Biochemist: The target is a DUF1840 domain-containing protein from Burkholderiaceae: MIHQFQTKNAAPVIMLDDLTHRIFNAIGRPFENQGIFLPEQIPGYIERLQAAINAEQNSATSSSASDDDDQSAGLSPLGRRAYPFLELLRRAQESQEPVIWGT

The starting nanobody, numbered sequentially along its chain, is: QLQLQESGPGLVKPSETLSLTCTVSGGSVSNSNYAWGWIRQPPGKGLEWIGHIYSSGRPYYNPSLENRVTISVDTSKNQFSLKLSSVTAADTAVYYCARIALEYEPGGEAFVRGQGTLVTVSS

This is the structural model for those sequences.
């Protein structure tokens, strides 16, 4: 199943169920098929998502399991997959607009 | 069991005030863990947030509508309301009231929405 997240004046972000649930677990918010992030909630969600990305990145670095020598090798799988959604949250924060999904 | 029910006129004349009430049952508008909101969806368009109000009575309005919007709470009737003044055809939409959790508990619902009511602005 796919979910479309939108805010005023930005391109919508479309995500599959697995990524959506990972992101919502990271921010400490239960996922429901419809909802809203109020503008005043968004800064906290950005902080939590960024913290989860950083924590995963630090764990991957410590494990030394990757043999990829790409310059972006420090980005976590969550960081790479969640980047469009994190961008959407930042655009919503700048505009003081909510993020809405499941219309 | 929590339920939200919109009520009000389905037809409003241009330049008049659109007035809707949301009746809350199975919960309390005075609960400080929630905000109470109004959203709308014009025909063929995306969802637009109108505003919300905290249990304290403090409202927050979409800046594009704030000159025309009043959201208020009536704790004695366990209701909250929307007034949108000086309406035009652009205000024709399905209007929804909603409860938004400010803190989340296991098994709780973060977002609960009413069934919606169509309001048509037409002469």
């Amino acid at each position: 199943m796919i979910h479309q997240f939108q805010t005023k004046n930005a391109a919508p972000v479309i995500m599959l169920d697995d990524l959506t649930h990972r992101i919502f677990n990271a921010i400490g918010r239960p996922f429901e098929n419809q909802g809203i992030f109020l503008p005043e909630q968004i800064p906290g969600y950005i902080e939590r998502l960024q913290a989860a990305i950083n924590a995963e990145q630090n764990s991957a670095t410590s494990s030394s399991a990757s043999d990829d020598d790409d310059q972006s090798a420090g980005l976590s799988p969550l960081g790479r997959r969640a980047y469009p959604f994190l961008e959407l949250l930042r655009r919503a924060q700048e505009s003081q607009e909510p993020v809405i999904w499941g219309t | 069991q929590l339920q939200l029910q919109e009520s009000g006129p389905g037809l409003v004349k241009p330049s008049e005030t659109l007035s809707l009430t949301c009746t809350v049952s199975g919960g309390s508008v005075s609960n400080s863990n929630y905000a109470w909101g109004w959203i709308r969806q014009p025909p063929g368009k995306g969802l637009e947030w109108i505003g919300h109000i905290y249990s304290s009575g403090r409202p927050y309005y979409n800046p594009s509508l704030e000159n025309r919007v009043t959201i208020s709470v009536d704790t004695s009737k366990n209701q909250f309301s929307l007034k949108l003044s000086s309406v035009t055809a652009a205000d024709t939409a399905v209007y929804y009231c909603a409860r938004i959790a400010l803190e989340y508990e296991p098994g709780g619902e973060a977002f609960v929405r009413g069934q919606g009511t169509l309001v048509t602005v037409s002469s």

Structural biologist: None of these binders has been made or assayed, so every structure and binding effect is a prediction.

Biochemist: The first variant changes the binder's Y60 in CDR2, which rests on target P39 and hydrogen-bonds to the Q96 backbone, and L102 in CDR3, which grazes target L38 and Q41. Is Y60D with L102I good or bad for binding?

Structural biologist: Very bad, by prediction, with no reliable bound arrangement. Aspartate may be unwelcome near the target's acidic E40, though either change could be responsible. The starting sequence remains the working design, the basis for each variant until one improves on it.

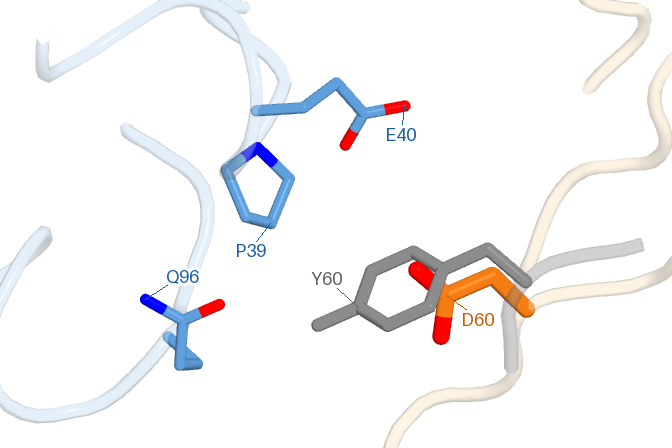
Y60D beside target P39, E40 and Q96, with the old side chain gray, the new one orange and target residues blue. The close-ups each come from a single predicted structure, whose polar contacts are dashed; some don't hold up in repeat predictions, and the text doesn't count them.

Biochemist: In CDR3, Y104 hydrogen-bonds to target R29, Q41 and Y45 and lies against R29 and P30. How does Y104P affect affinity?

Structural biologist: Predicted affinity rises, and Y104P enters the working design. Proline keeps only the R29 packing, but binder E48 gains a salt bridge to target K8, and binder N62 a hydrogen bond to target E97. Some backbone bonds shift too. Proline may shape the loop so that the whole nanobody sits better.

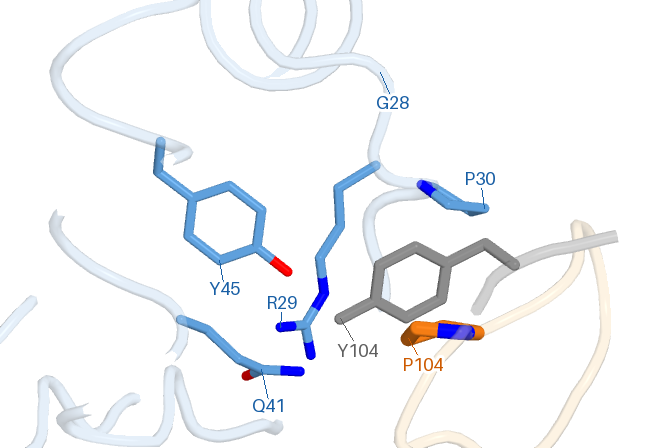
Y104P beside target R29, P30, Q41 and Y45.

Biochemist: Binder P104 now leans on target R29, while its neighbor E103 has no lasting contact. Is E103P with P104Y beneficial, detrimental or neutral?

Structural biologist: Strongly detrimental in the model. Neither new residue holds onto the target, and the links to target K8 and E97 disappear. Proline apparently cannot do the same job one position earlier.

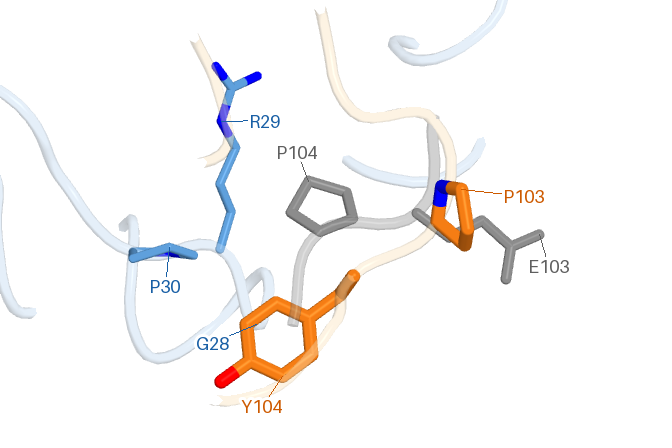
P104Y and E103P near target R29 and P30, with the old binder laid onto the new pose.

Biochemist: Which way does binding move if P104Y, again replacing the proline on target R29, accompanies E109N, at a CDR3 residue that brushes target E32?

Structural biologist: Downward: predicted binding deteriorates. N109 stays marginal, while Y104 settles on target P30 and binder P106 loses its contact there. That fits a preference for proline at 104.

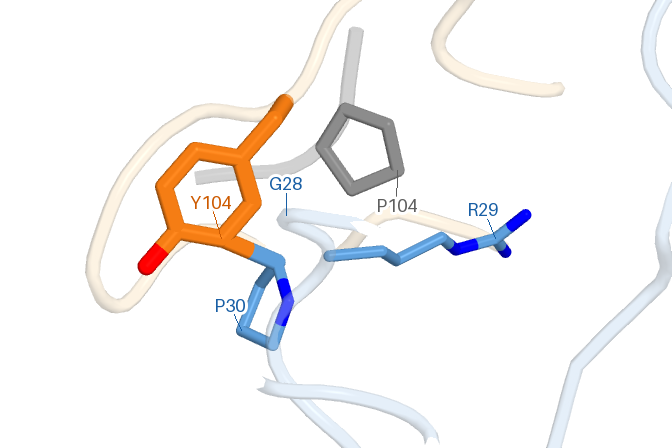
P104Y beside target R29 and P30.

Biochemist: F111 in CDR3 covers target Q34, G35 and I36. Is F111V good or bad?

Structural biologist: Neither, as predicted, so phenylalanine stays. Valine still meets target G35 and I36 and adds a backbone hydrogen bond to Q34. A smaller hydrophobic side chain seems adequate on this strand.

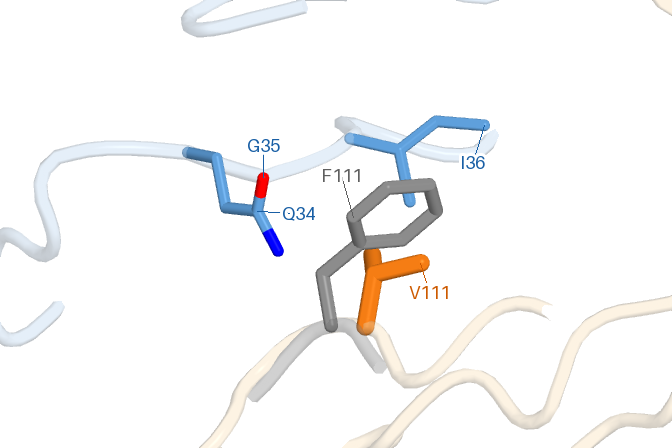
F111V beside target Q34, G35 and I36.

Biochemist: In CDR3, E105 skims target P30 and E32, and the A110 backbone bonds to that E32. What do E105D and A110P do to affinity?

Structural biologist: Predicted affinity falls. D105 only grazes target P30, while P110 presses against target R29, P30 and E32 without the hydrogen bond. Proline has no amide hydrogen to donate, which may contribute.

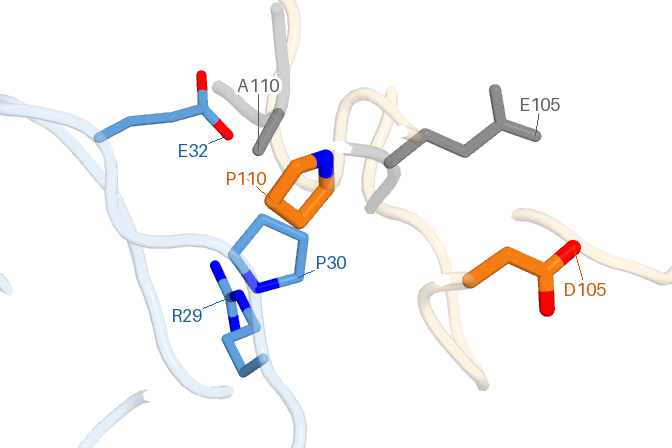
A110P and E105D beside target R29, P30 and E32.

Biochemist: How would you label F111Q, which replaces the ring lying over target Q34, G35 and I36?

Structural biologist: Severely detrimental to predicted binding, and no convincing complex emerges. A polar amide is probably a poor partner for the target's hydrophobic I36.

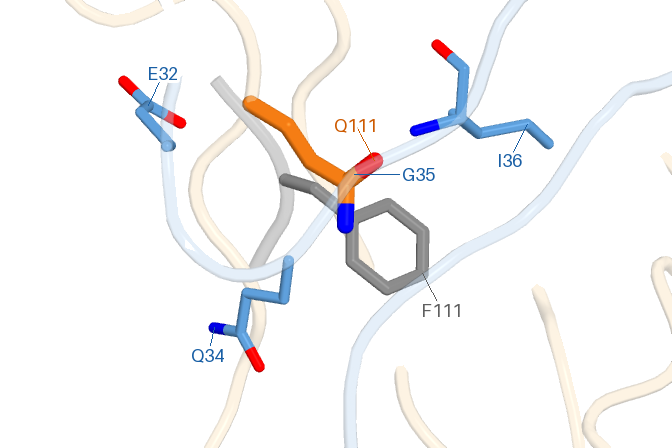
F111Q beside target E32, Q34, G35 and I36.

Biochemist: H52 in CDR2 touches target L38 and hydrogen-bonds to E40, while the binder's L102 backbone bonds to target Q41. Where do H52W and L102F take binding?

Structural biologist: Steeply downward in the prediction, with no dependable placement. Two larger rings may crowd the area around target L38, but their effects cannot be separated.

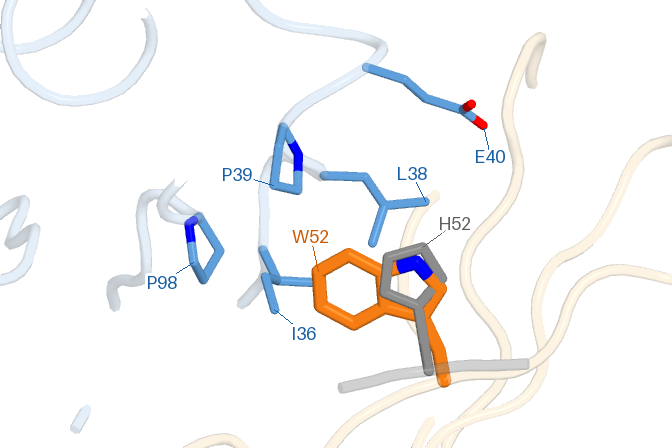
H52W beside target I36, L38, P39, E40 and P98.

Biochemist: Is F111N good or bad, where phenylalanine meets target Q34, G35 and I36?

Structural biologist: Very bad, according to the model, which cannot place this binder with confidence. Asparagine is close in size to the tolerated valine, so polarity is the likelier problem.

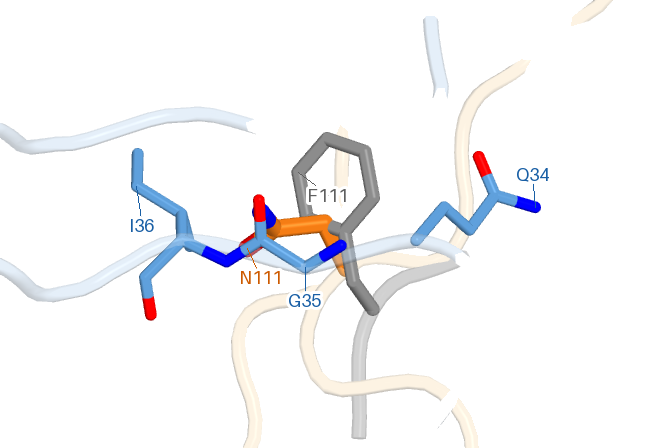
F111N near target Q34, G35 and I36, with the variant laid onto the earlier design's pose.

Biochemist: In the working design, Y60 rests on target E40 and the A110 backbone bonds to target E32. Describe the effect of Y60H with A110P.

Structural biologist: Predicted affinity drops. H60 hydrogen-bonds to target E40, but P110 merely touches target E32, and binder P106 leaves target P30. Both variants containing A110P lose ground, which casts suspicion on it without isolating it.

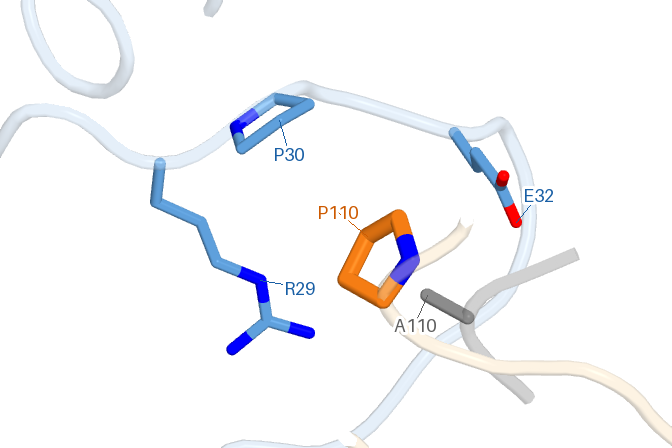
A110P beside target R29, P30 and E32.

Biochemist: P104D puts an acid where the binder's proline meets target R29. Beneficial, detrimental or neutral?

Structural biologist: Detrimental, by a large predicted margin. Aspartate forms no salt bridge with that arginine. It lies on target P30, which binder P106 no longer contacts. Loop shape seems to matter more here than complementary charge.

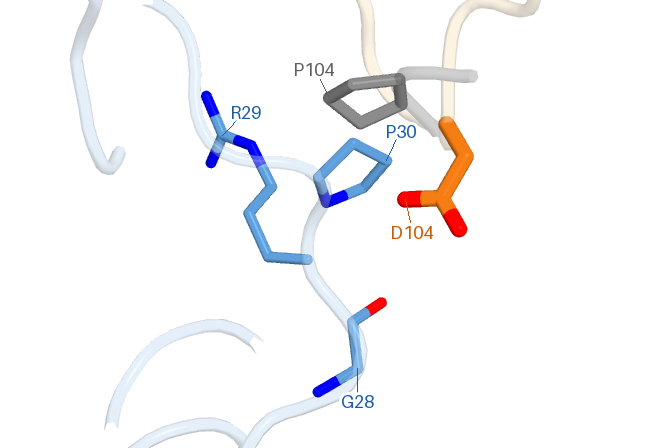
P104D beside target R29 and P30.

Biochemist: Binder H52 contacts target L38 and E40, and P106 in CDR3 sits on target P30. In which direction do H52W and P106R move binding?

Structural biologist: Downward, as computed. Tryptophan spreads over target I36, L38, P39 and P98 but lacks the E40 hydrogen bond, and R106 finds no stable partner. The links to target K8 and E97 also go, so broader packing apparently fails to repay the losses.

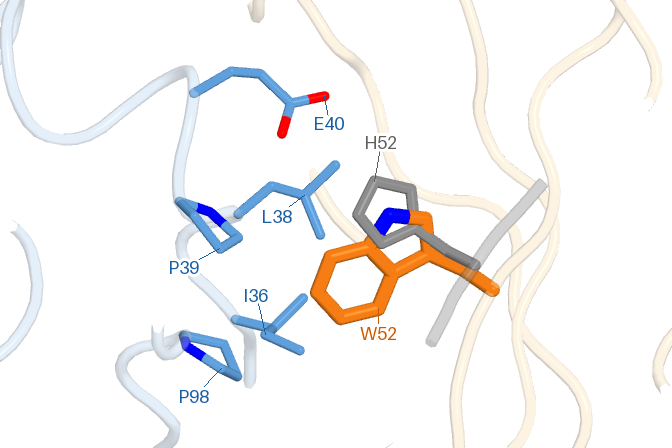
H52W among target I36, L38, P39, E40 and P98.

Biochemist: F111S puts serine in place of the ring on target Q34, G35 and I36. Good or bad?

Structural biologist: Very bad for predicted binding, leaving no trustworthy bound structure. Serine joins glutamine and asparagine in suggesting that this position needs a nonpolar surface.

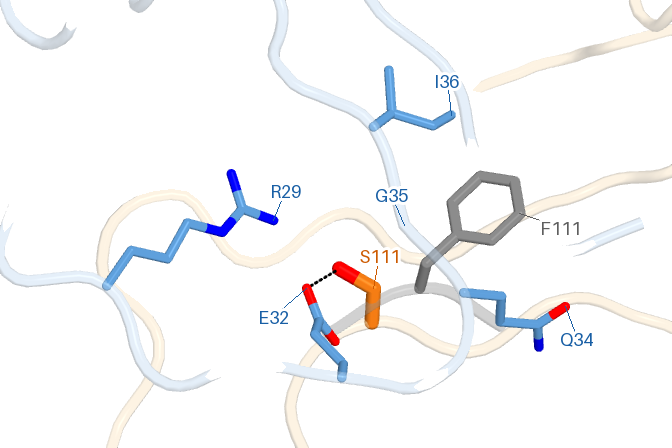
F111S beside target Q34, G35 and I36.

Biochemist: G108 in CDR3 hardly reaches target E32, and F111 covers target Q34 through I36. How does affinity respond to G108H with F111W?

Structural biologist: Predicted affinity rises, and both changes join the working design. H108 makes a backbone hydrogen bond to target E32, while W111 lies on target G35 and I36 and reaches the target's I100. Either addition could explain the gain.

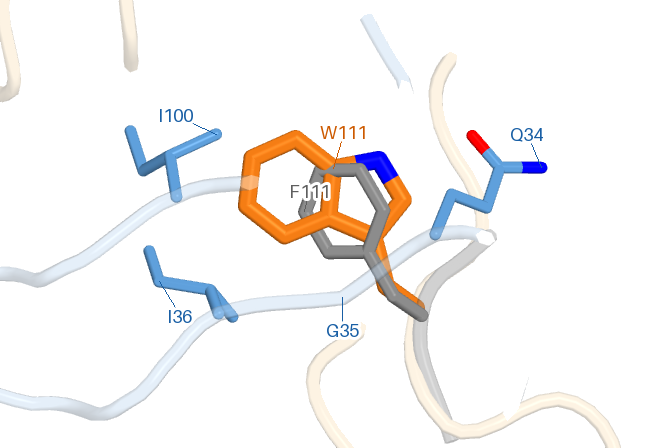
F111W beside target Q34, G35, I36 and I100.

Biochemist: Binder A110 now only brushes target R29 and E32, while binder Y60 rests on target E40. Which label fits Y60S with A110L?

Structural biologist: Strongly detrimental, by prediction. S60 hydrogen-bonds to target E40, and L110 contacts target R29, P30 and E32, with a backbone bond to the last. However, binder Y54, P63 and P106 lose their packing, so the new contacts may come at the expense of the wider fit.

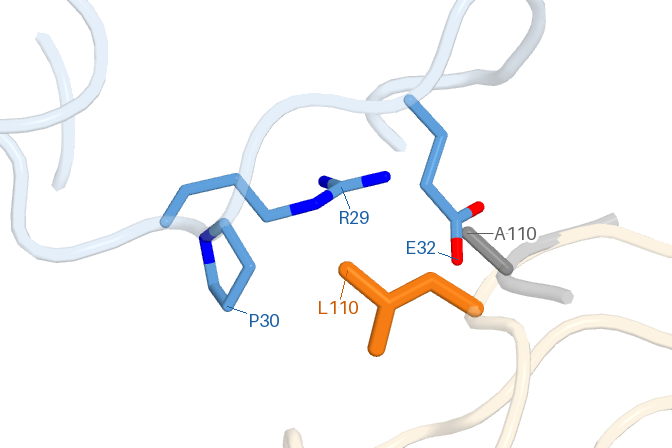
A110L beside target R29, P30 and E32.

Biochemist: The binder's own I100, in CDR3, nestles against target I36 and L38, and its G107 grazes target E32. Which way does binding go with I100Y and G107Y?

Structural biologist: Sharply downward in the model, with no credible complex. Tyrosine may overfill the hydrophobic contact at 100, or the loop may need glycine's flexibility at 107.

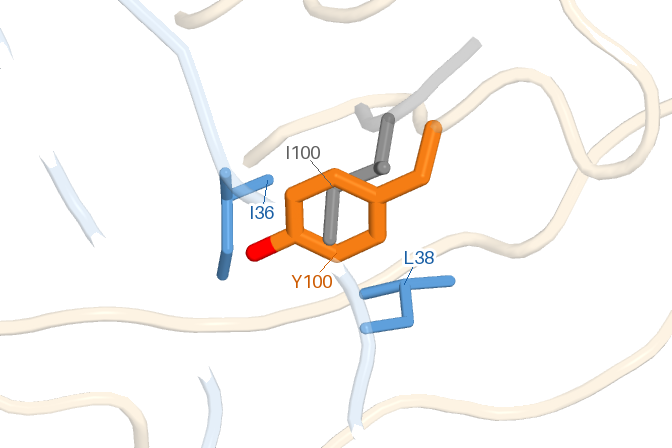
Binder I100Y beside target I36 and L38.

Biochemist: Binder H52 engages target L38 and E40, and binder W111 covers target G35, I36 and I100. Is H52M with W111V good or bad?

Structural biologist: Very bad, as predicted, and the binder's placement is uncertain. Valine is tolerated at 111 in an earlier background, so losing histidine's bond to E40 is a plausible cause, though losing tryptophan may also matter.

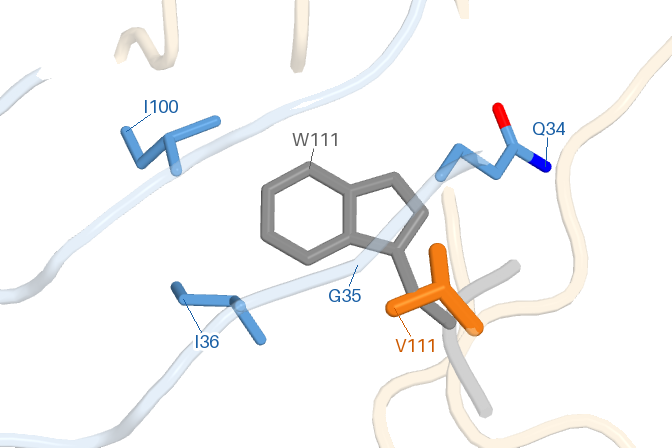
W111V beside target G35, I36 and I100.

Biochemist: The binder's L102 backbone bonds to target Q41, and its G107 skims target E32. What happens to affinity with L102Y and G107I?

Structural biologist: Predicted affinity falls. Y102 keeps that bond and adds packing on target E40 and Q41, while I107 has no lasting contact. Binder N62 loses target E97, and binder W111 loses target I100, which may outweigh the local gain.

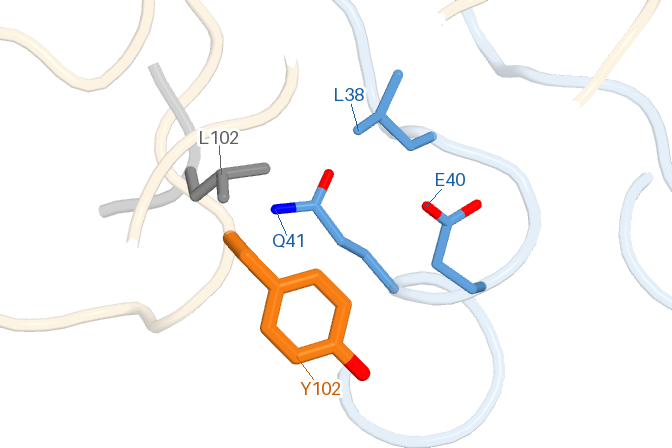
L102Y beside target L38, E40 and Q41.

Biochemist: Y54 in CDR2 lies against target E40 and hydrogen-bonds to it, while binder W111 meets target G35, I36 and I100. Is Y54K with W111F beneficial, detrimental or neutral?

Structural biologist: Beneficial in the prediction, and both are kept. K54 forms a salt bridge with target E40, F111 covers target Q34 through I36, and binder L47 picks up target I100. Pairing lysine with the acid is an attractive explanation, but neither change is examined alone.

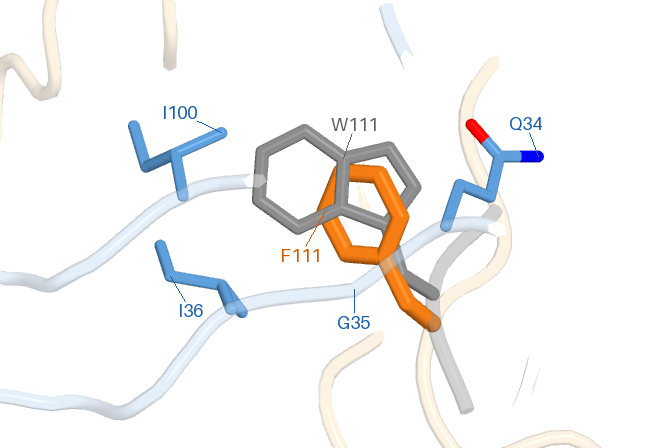
W111F beside target Q34, G35, I36 and I100.

Biochemist: Which design is best overall?

Structural biologist: The one carrying Y54K, Y104P and G108H, with phenylalanine back at 111. Its interface is confidently modelled, and it is predicted to bind far better than the start: QLQLQESGPGLVKPSETLSLTCTVSGGSVSNSNYAWGWIRQPPGKGLEWIGHIKSSGRPYYNPSLENRVTISVDTSKNQFSLKLSSVTAADTAVYYCARIALEPEPGHEAFVRGQGTLVTVSS

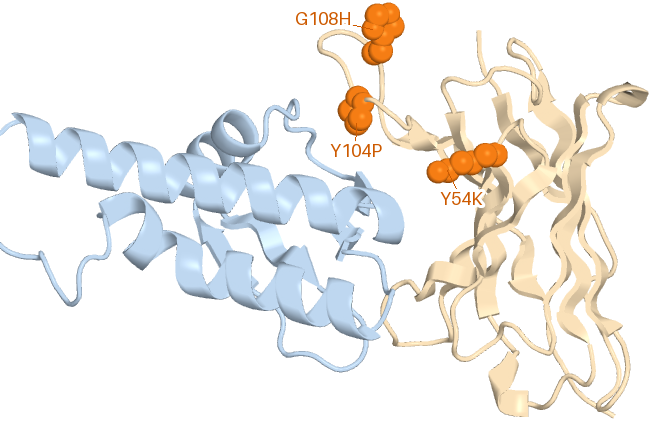
The final complex, with the target pale blue, the binder pale orange and side chains that differ from the start as orange spheres.

Biochemist: What does this target want from a binder?

Structural biologist: The predictions favor a hydrophobic center, with binder I100 on target I36 and L38 and a nonpolar residue at 111 over target G35 and I36. Phenylalanine serves there, as do valine and tryptophan in some backgrounds. Beside that center, the best design meets target E40 with a hydrogen bond from H52 and a positive charge at 54.

In CDR3, they favor proline at 104 against target R29, accompanied by P106 on target P30 and backbone bonds to target E32 and Q41. The framework contributes too: L47 and W49 supply packing, E48 and S64 engage target K8, and N62 bonds to target E97.

The clearest things to avoid are polar residues at binder 111 and aspartate or tyrosine at 104. Replacing binder H52, Y60, I100, G107 or A110 also looks unfavorable, though that evidence comes only from paired changes. Extra local packing is generally a poor bargain in these predictions when it costs contacts elsewhere.